# Fitting a minibinder to a surface of loops, prolines and charges

How does a helical protein grip a site made mostly of loops? On the alphaproteobacterial UPF0235 protein FV233_02995, nonpolar prolines and a valine lie among arginines, an aspartate and exposed backbone. A binder has to accommodate greasy and water-loving groups side by side.

The target sequence: MRLTVRLTPRGGRDAVDGWIRDADGAPCLKVRVAAPPVDGAANTALERLIAGSLRIAAGAVQIVAGHQGRMKRLEITGVDDEALAKVFGVPG

The starting 79-residue minibinder: SKKEKKRKRNRELLKDPEFKRQLGRVHGREHRKFEREARRLARRGRLTEAAEDRAYDRFAARMQRAYLRLVARFRRARQ

Modelled complex:
Amino acid sequence: MRLTVRLTPRGGRDAVDGWIRDADGAPCLKVRVAAPPVDGAANTALERLIAGSLRIAAGAVQIVAGHQGRMKRLEITGVDDEALAKVFGVPG
Amino acid sequence: SKKEKKRKRNRELLKDPEFKRQLGRVHGREHRKFEREARRLARRGRLTEAAEDRAYDRFAARMQRAYLRLVARFRRARQ
């Protein structure tokens, strides 16, 4: 499944803050990672945070677009919308 | 590739406690610059999603440059 995430540049600790809407009105998940955006460190931290929150393997979460930007598109294997909603809630 | 080997070698420094501490200081400084830019744009009524994303890109570019400078310094000190 696909999930859009918006990173907070420096958030203290790794955390999922909840759902927001992007400029087009599409839901995206607001996320904080402590890792700086250097050599993929923030991207790795993001993948691990999402995988850990869903209790799935880290390799099941892959950034497929937005590697260099604040808005990132993830592909998540083995999880459907219901499973995502159980962990992160339903978009408002 | 030669670039991938260099990046892998550089990433090993991310585990070094002193490197992490110094990188953390740079991270805080650059983040404060990003926050100030965003606040300035907001005061002028110009903080759009696109403007914020451009400010983030500048922050990320500054972080990457500072990170590479720090890597070079640590490698020299540990030769």
């Amino acid at each position: 499944m696909r999930l859009t995430v918006r990173l907070t540049p420096r958030g203290g600790r790794d955390a999922v803050d909840g759902w927001i809407r992007d400029a087009d009105g599409a839901p995206c998940l607001k996320v904080r990672v402590a890792a700086p955006p250097v050599d993929g460190a923030a991207n790795t931290a993001l993948e691990r945070l999402i995988a850990g929150s869903l209790r799935i393997a880290a390799g099941a979460v892959q950034i497929v677009a937005g590697h260099q930007g604040r808005m990132k598109r993830l592909e998540i294997t083995g999880v459907d919308d219901e499973a995502l909603a159980k962990v992160f809630g339903v978009p408002g | 590739s030669k670039k991938e080997k260099k990046r892998k070698r550089n990433r090993e420094l991310l585990k070094d406690p002193e490197f992490k501490r110094q990188l953390g200081r740079v991270h805080g400084r650059e983040h404060r610059k990003f926050e100030r830019e965003a606040r300035r744009l907001a005061r002028r009524g110009r903080l759009t999603e696109a403007a914020e994303d451009r400010a983030y890109d500048r922050f990320a570019a500054r972080m990457q440059r500072a990170y590479l400078r720090l890597v070079a310094r640590f490698r020299r000190a540990r030769q």

Every structure and change in binding here comes from computation, with no measurement to confirm it. Each step makes several swaps in the working design, the best binder so far.

## The target's Pro36 to Asp39 loop

The binder's Arg7 rests on target Asp39, and its Ala60 on target Pro37. What is the impact of lysine in place of Arg7 and valine in place of Ala60? Negligible, the prediction says, so neither is kept. Val60 still meets the proline, while Lys7 only grazes the aspartate.

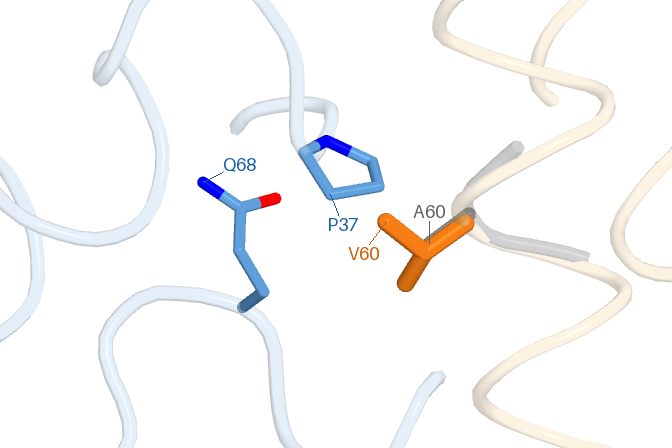
Valine (orange) in place of Ala60 (gray), with target Pro37 and Gln68 in blue. Each close-up shows one of several predicted models, with close polar atoms joined by dashes; the text follows the consensus of the predictions, so the two can differ.

Binder Leu23 touches target Pro36, while binder Tyr67 covers target Val38 and hydrogen-bonds to Asp39. Does binding rise with isoleucine in place of Leu23 and glutamate in place of Tyr67? No, predicted binding falls steeply. No reliable bound arrangement emerges, perhaps because an acid replaces a ring beside an aspartate.

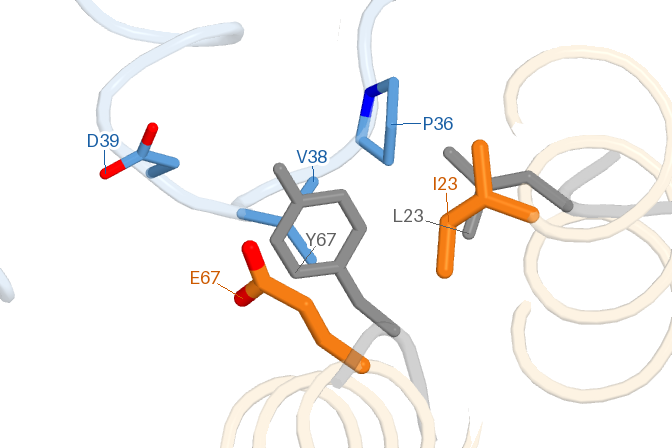
Glutamate in place of Tyr67 and isoleucine in place of Leu23, with target Pro36, Val38 and Asp39.

Would lysine in place of Glu4, alanine in place of both Gly24 and His27, and arginine in place of Lys33 loosen the hold? Of these, only His27 has steady partners, target Arg10 and Pro36. Yes, the modelled hold loosens. Ala27 scarcely reaches the proline, making lost packing a plausible cause.

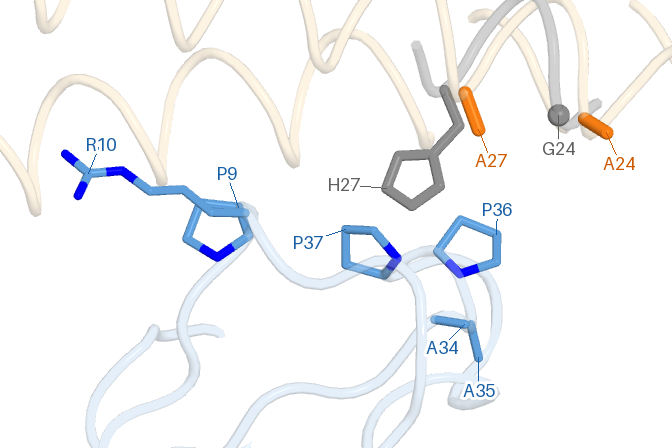
Alanine in place of His27 and Gly24, near target Arg10 and Pro36.

Back at the contacts with target Asp39 and Pro36, might threonine in place of Arg7 and tyrosine in place of Leu23 weaken binding? Yes, much poorer binding is expected. The binder cannot be placed with confidence, and one guess is that tyrosine crowds the loop.

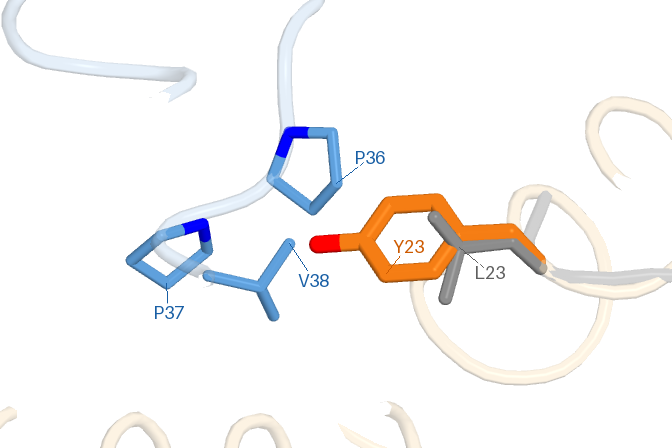
Tyrosine in place of Leu23, overlaid on the earlier pose beside target Pro36, Pro37 and Val38.

## Around the target's Arg6, Pro9 and Arg10

Binder His27 lies against target Arg10, which binder Gly28 just brushes. Is isoleucine in place of His27, with glutamate in place of Gly28, an improvement? No, a predicted regression. Ile27 keeps only target Pro36, and Glu28 finds no steady partner, so the added charge seems to earn nothing.

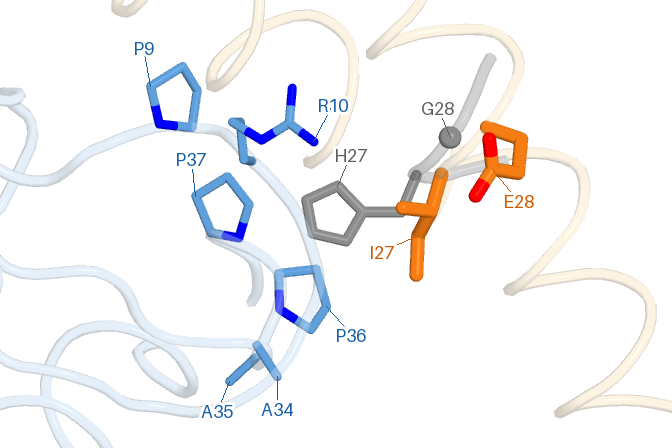
Isoleucine in place of His27 and glutamate in place of Gly28, near target Arg10 and Pro36.

The binder's His27, Glu49, Ala60 and Gln64 meet target Arg10, Arg6, Pro37 and Asp39, respectively. Is it beneficial, detrimental or neutral to put tryptophan in place of His27, aspartate in place of Glu49, methionine in place of Ala60 and tyrosine in place of Gln64? Severely detrimental, by prediction. Three larger side chains may overfill the interface, but there is no trustworthy complex to check.

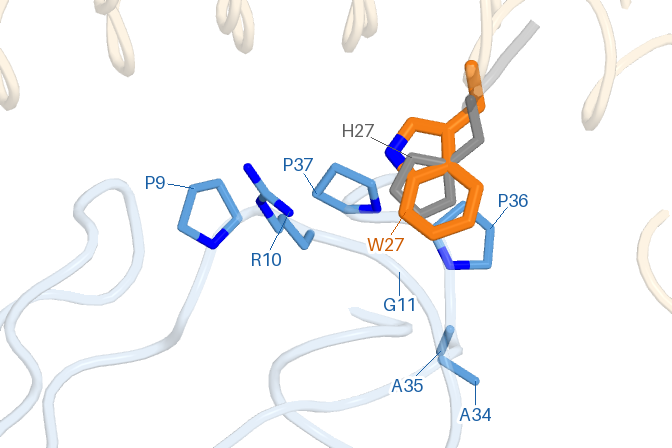
Tryptophan in place of His27, near target Pro9, Arg10 and Pro36.

Binder Asp53 forms a salt bridge with target Arg6, and binder Phe59 spans target Pro9 and Pro37. How do leucine in place of Asp53 and tyrosine in place of Phe59 affect binding? Negatively, in the model. Leu53 leans on target Arg70 instead, and Tyr59 leaves Pro9. Either change could matter.

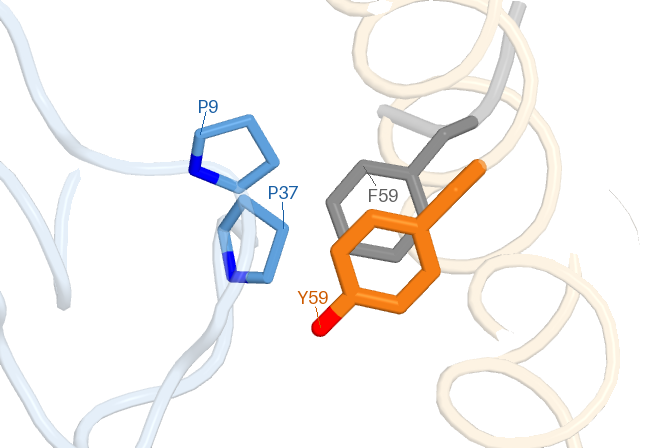
Tyrosine in place of Phe59, with target Pro9 and Pro37.

Binder His31 touches target Pro9 and Arg10, binder Glu49 and Glu52 pair with target arginines, and binder Asp57 skims target Gln68 and Gly69. Does binding rise with leucine in place of His31, alanine in place of Glu49, lysine in place of Glu52 and proline in place of Asp57? No, it is computed to plunge, leaving no dependable pose. Lost charge pairing and a proline within a helix are both suspects.

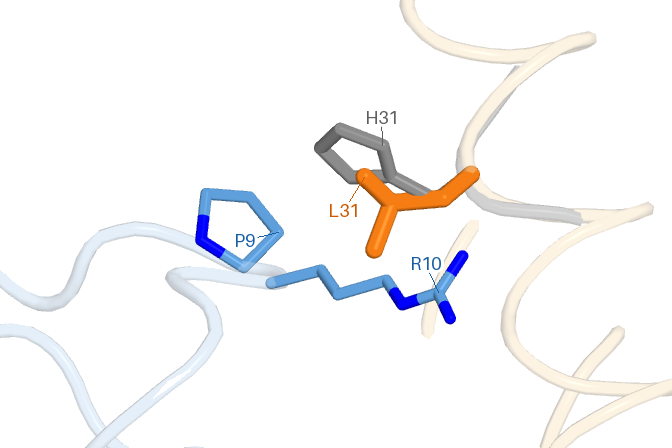
Leucine in place of His31, overlaid on the earlier pose beside target Pro9 and Arg10.

## The target's Asp39 and Arg70

The working design is still the original, with Arg7 and Tyr67 both on target Asp39. Would glutamine in place of Arg7 and phenylalanine in place of Tyr67 loosen its hold? No, the predicted hold tightens, and both swaps carry forward. Both positions keep their packing, and binder Asn10 now hydrogen-bonds to Asp39, which may make the tyrosine hydroxyl dispensable.

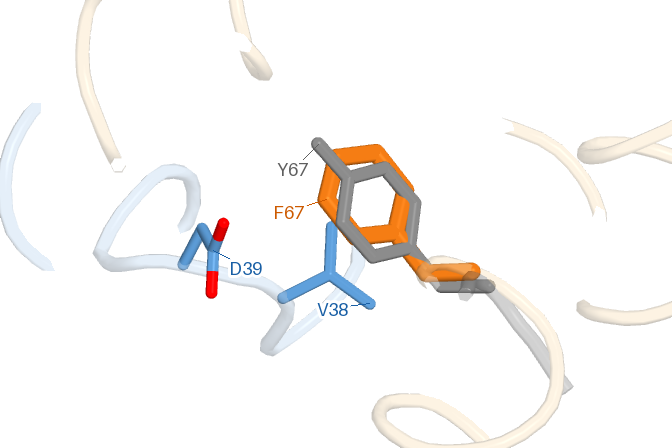
Phenylalanine in place of Tyr67, with target Val38 and Asp39.

Binder Arg11 now lies on target Asp39 and Ala41 and bonds to the Asp39 backbone, while binder His27 touches target Pro36. Might asparagine in place of Arg11 and glutamine in place of His27 weaken binding? Yes, far poorer binding is expected. Gln27 keeps the proline and bonds to the backbone of target Ala34. Asn11 keeps its hydrogen bond but loses the packing, suggesting that arginine's length matters.

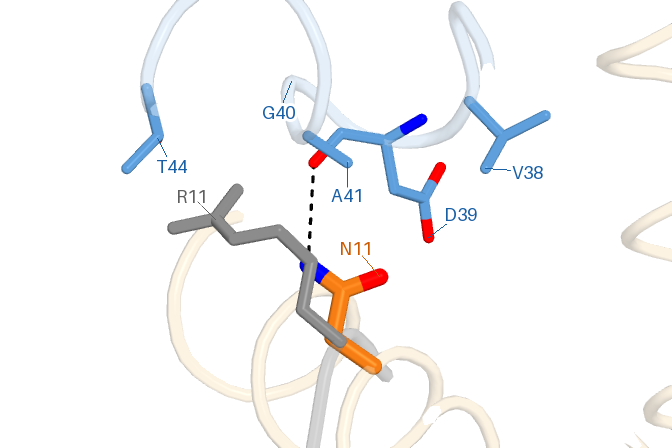
Asparagine in place of Arg11, near target Asp39 and Ala41.

Binder Tyr56 sits against target Pro9, Gly69 and Arg70, and binder Phe59 shares that proline. Is arginine in place of Tyr56, with methionine in place of Phe59, an improvement? No, a large predicted regression. Pro9 loses its cover and Arg56 faces the like-charged Arg70, both probably costly.

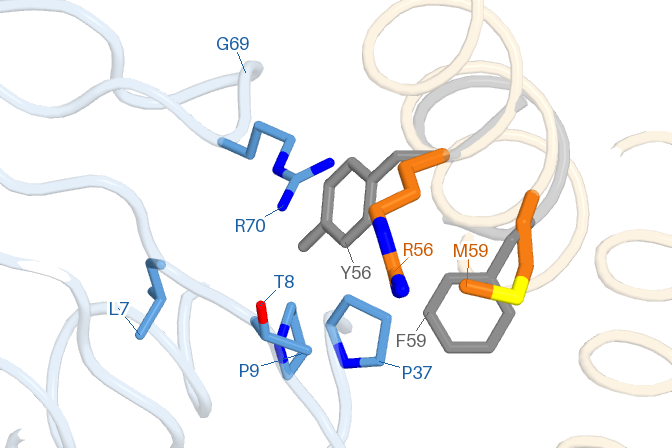
Arginine in place of Tyr56 and methionine in place of Phe59, near target Pro9, Pro37 and Arg70.

Binder Asp53 still pairs with target Arg6, and binder Leu68 grazes target Asp39. Do asparagine in place of Asp53 and phenylalanine in place of Leu68 help, harm or do neither? They harm predicted binding greatly. Neither newcomer makes a firm contact, and binder Arg11 lets go of the target, so the damage may extend beyond the salt bridge.

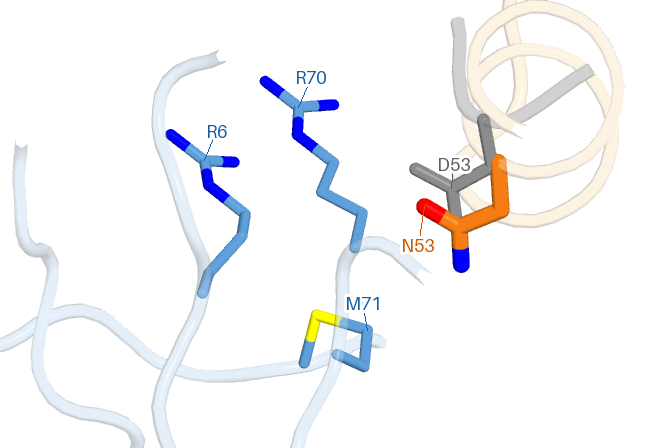
Asparagine in place of Asp53, with target Arg6, Arg70 and Met71.

Binder Arg11 holds target Asp39, and binder Glu49 pairs with target Arg6. What is the effect of proline in place of Arg11 and phenylalanine in place of Glu49? Negative, by prediction. Phe49 settles against target Arg6, Ile20 and Asp22, apparently too little to offset a lost salt bridge and a disengaged Pro11.

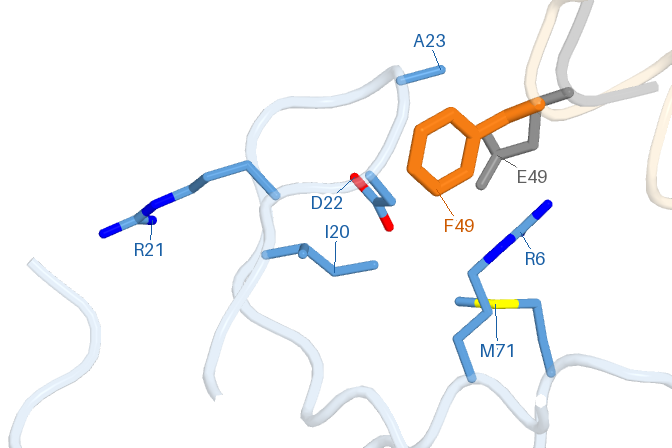
Phenylalanine in place of Glu49, near target Arg6, Ile20 and Asp22.

Binder Asp57 hardly reaches the target, whereas Phe67 covers target Val38 and Asp39. Does binding rise with glutamate in place of Asp57 and methionine in place of Phe67? No, computed binding drops sharply. Glu57 has no steady partner and Met67 keeps only Val38, hinting that a broad ring fits this loop better.

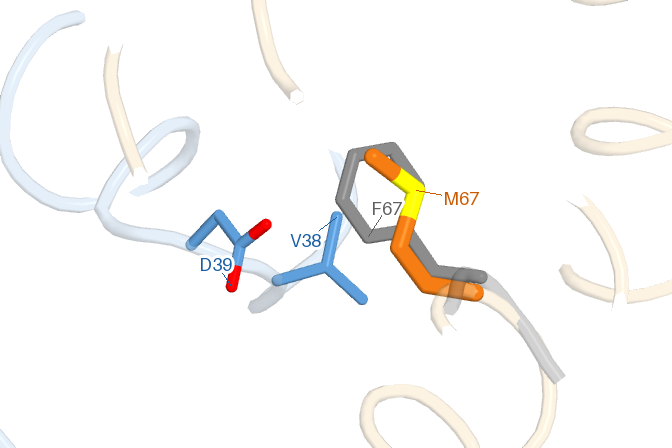
Methionine in place of Phe67, with target Val38 and Asp39.

## Between the target's Pro37 and Gly69

Binder His27 and Ala60 touch target Pro36 and Pro37, while binder Lys20 and Leu70 have no steady contacts. Would alanine in place of Lys20, glutamine in place of His27, glutamate in place of Ala60 and glutamine in place of Leu70 loosen the hold? No, it tightens in the model, and all four join the working design. Gln27 stays on Pro36. Glu60 keeps Pro37, reaches target Gln68 and bonds to the Gly69 backbone, a plausible gain that this step cannot isolate.

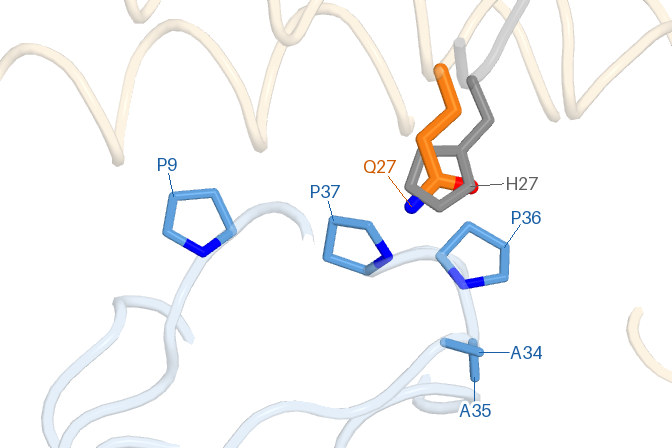
Glutamine in place of His27, near target Ala34 and Pro36.

With binder Tyr56 on target Pro9 and Glu60 bonded to target Gly69, might leucine in place of Tyr56 and serine in place of Glu60 weaken binding? Yes, much weaker binding is expected. Leu56 retains only target Arg70 and Ser60 only target Pro37, so both seem too short to span their sites.

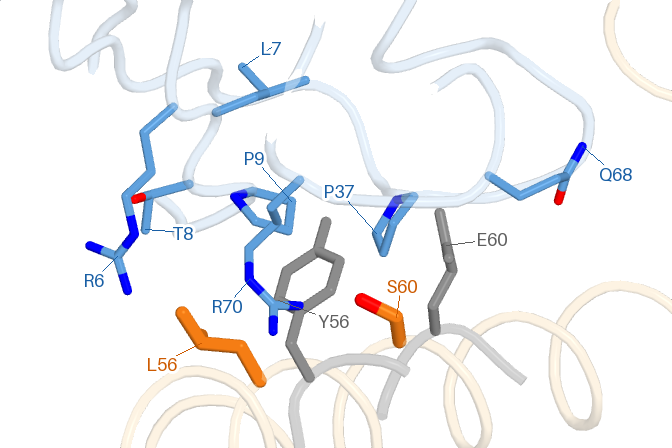
Leucine in place of Tyr56 and serine in place of Glu60, near target Pro9, Pro37 and Arg70.

Binder Leu23, Gln27 and Met63 line the target's Pro36 to Val38 stretch, while Tyr56 covers target Pro9. Is it an improvement to put valine in place of Leu23, phenylalanine in place of Gln27, and leucine in place of both Tyr56 and Met63? No, a major predicted setback. Leu63 preserves its contacts, Val23 nearly loses Pro36, and Phe27 shifts to target Pro37. Leu56 again misses Pro9, a likely contributor.

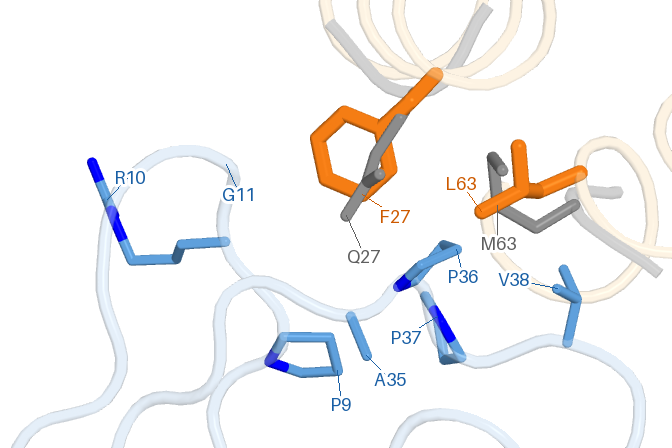
Phenylalanine in place of Gln27 and leucine in place of Met63, near target Pro36, Pro37 and Val38.

Binder Gln7 rests on target Asp39, and Glu60 bonds to target Gly69. Are glutamate in place of Gln7 and tyrosine in place of Glu60 beneficial, detrimental or neutral? Detrimental, as computed. Glu7 probably repels the aspartate, Tyr60 lacks the backbone bond, and the salt bridges to target Arg6 disappear.

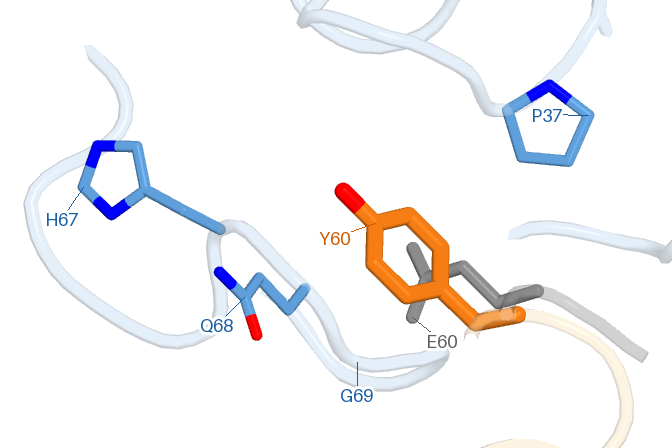
Tyrosine in place of Glu60, near target Pro37, Gln68 and Gly69.

Binder Asp53 meets target Arg6 and Arg70, while Glu60 spans target Pro37, Gln68 and Gly69. What is the impact of threonine in place of Asp53 and leucine in place of Glu60? Positive, the prediction says, and both are kept. Thr53 hydrogen-bonds to Arg70, and Leu60 nestles against Pro37, Gly69 and Arg70. Binder Leu14 gains target Pro36 and Val38 as binder Gln27 and His31 disengage. The new contacts apparently outweigh those lost, including Asp53's salt bridge.

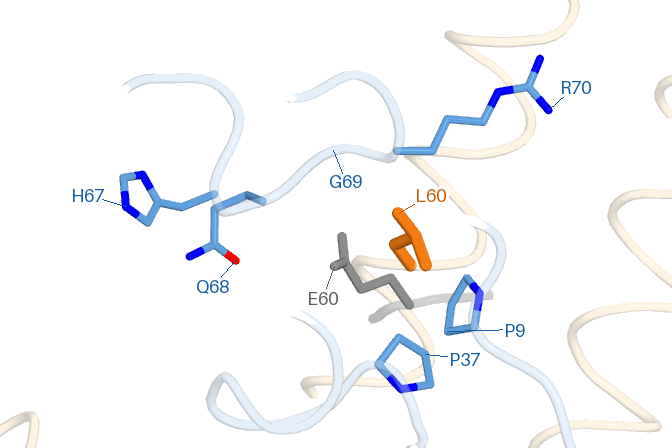
Leucine in place of Glu60, near target Pro37, Gly69 and Arg70.

## The whole interface

This last working design is the best overall and is predicted to bind far better than the start. It carries Gln7, Ala20, Gln27, Thr53, Leu60, Phe67 and Gln70.

Its sequence: SKKEKKQKRNRELLKDPEFARQLGRVQGREHRKFEREARRLARRGRLTEAAETRAYDRFLARMQRAFLRQVARFRRARQ

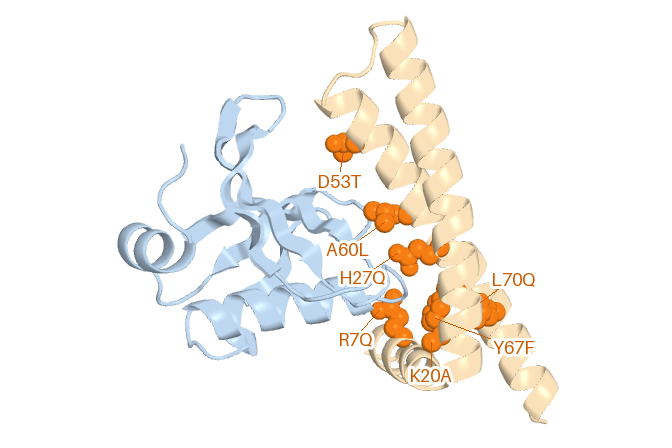
The final complex, with the target pale blue, the binder pale orange and side chains that differ from the start as orange spheres.

Because swaps always come in groups, lessons about single positions are inferences. The predictions favor nonpolar cover for the target's prolines and valine: binder Tyr56 on target Pro9, and binder Leu14, Leu23, Leu60, Met63 and Phe67 along target Pro36 to Val38. Around target Asp39, they favor neutral amides at binder positions 7, 10 and 64 and a long arginine at 11. Facing the target's Arg6 and Arg70, they favor acids at binder positions 49 and 52, with threonine at 53 supplying a hydrogen bond.

The predictions argue against giving up the rings at binder positions 56 and 67, shortening binder Arg11, or putting proline into the helices. They also disfavor like charges at close range, whether an acid beside target Asp39 or an arginine beside target Arg70.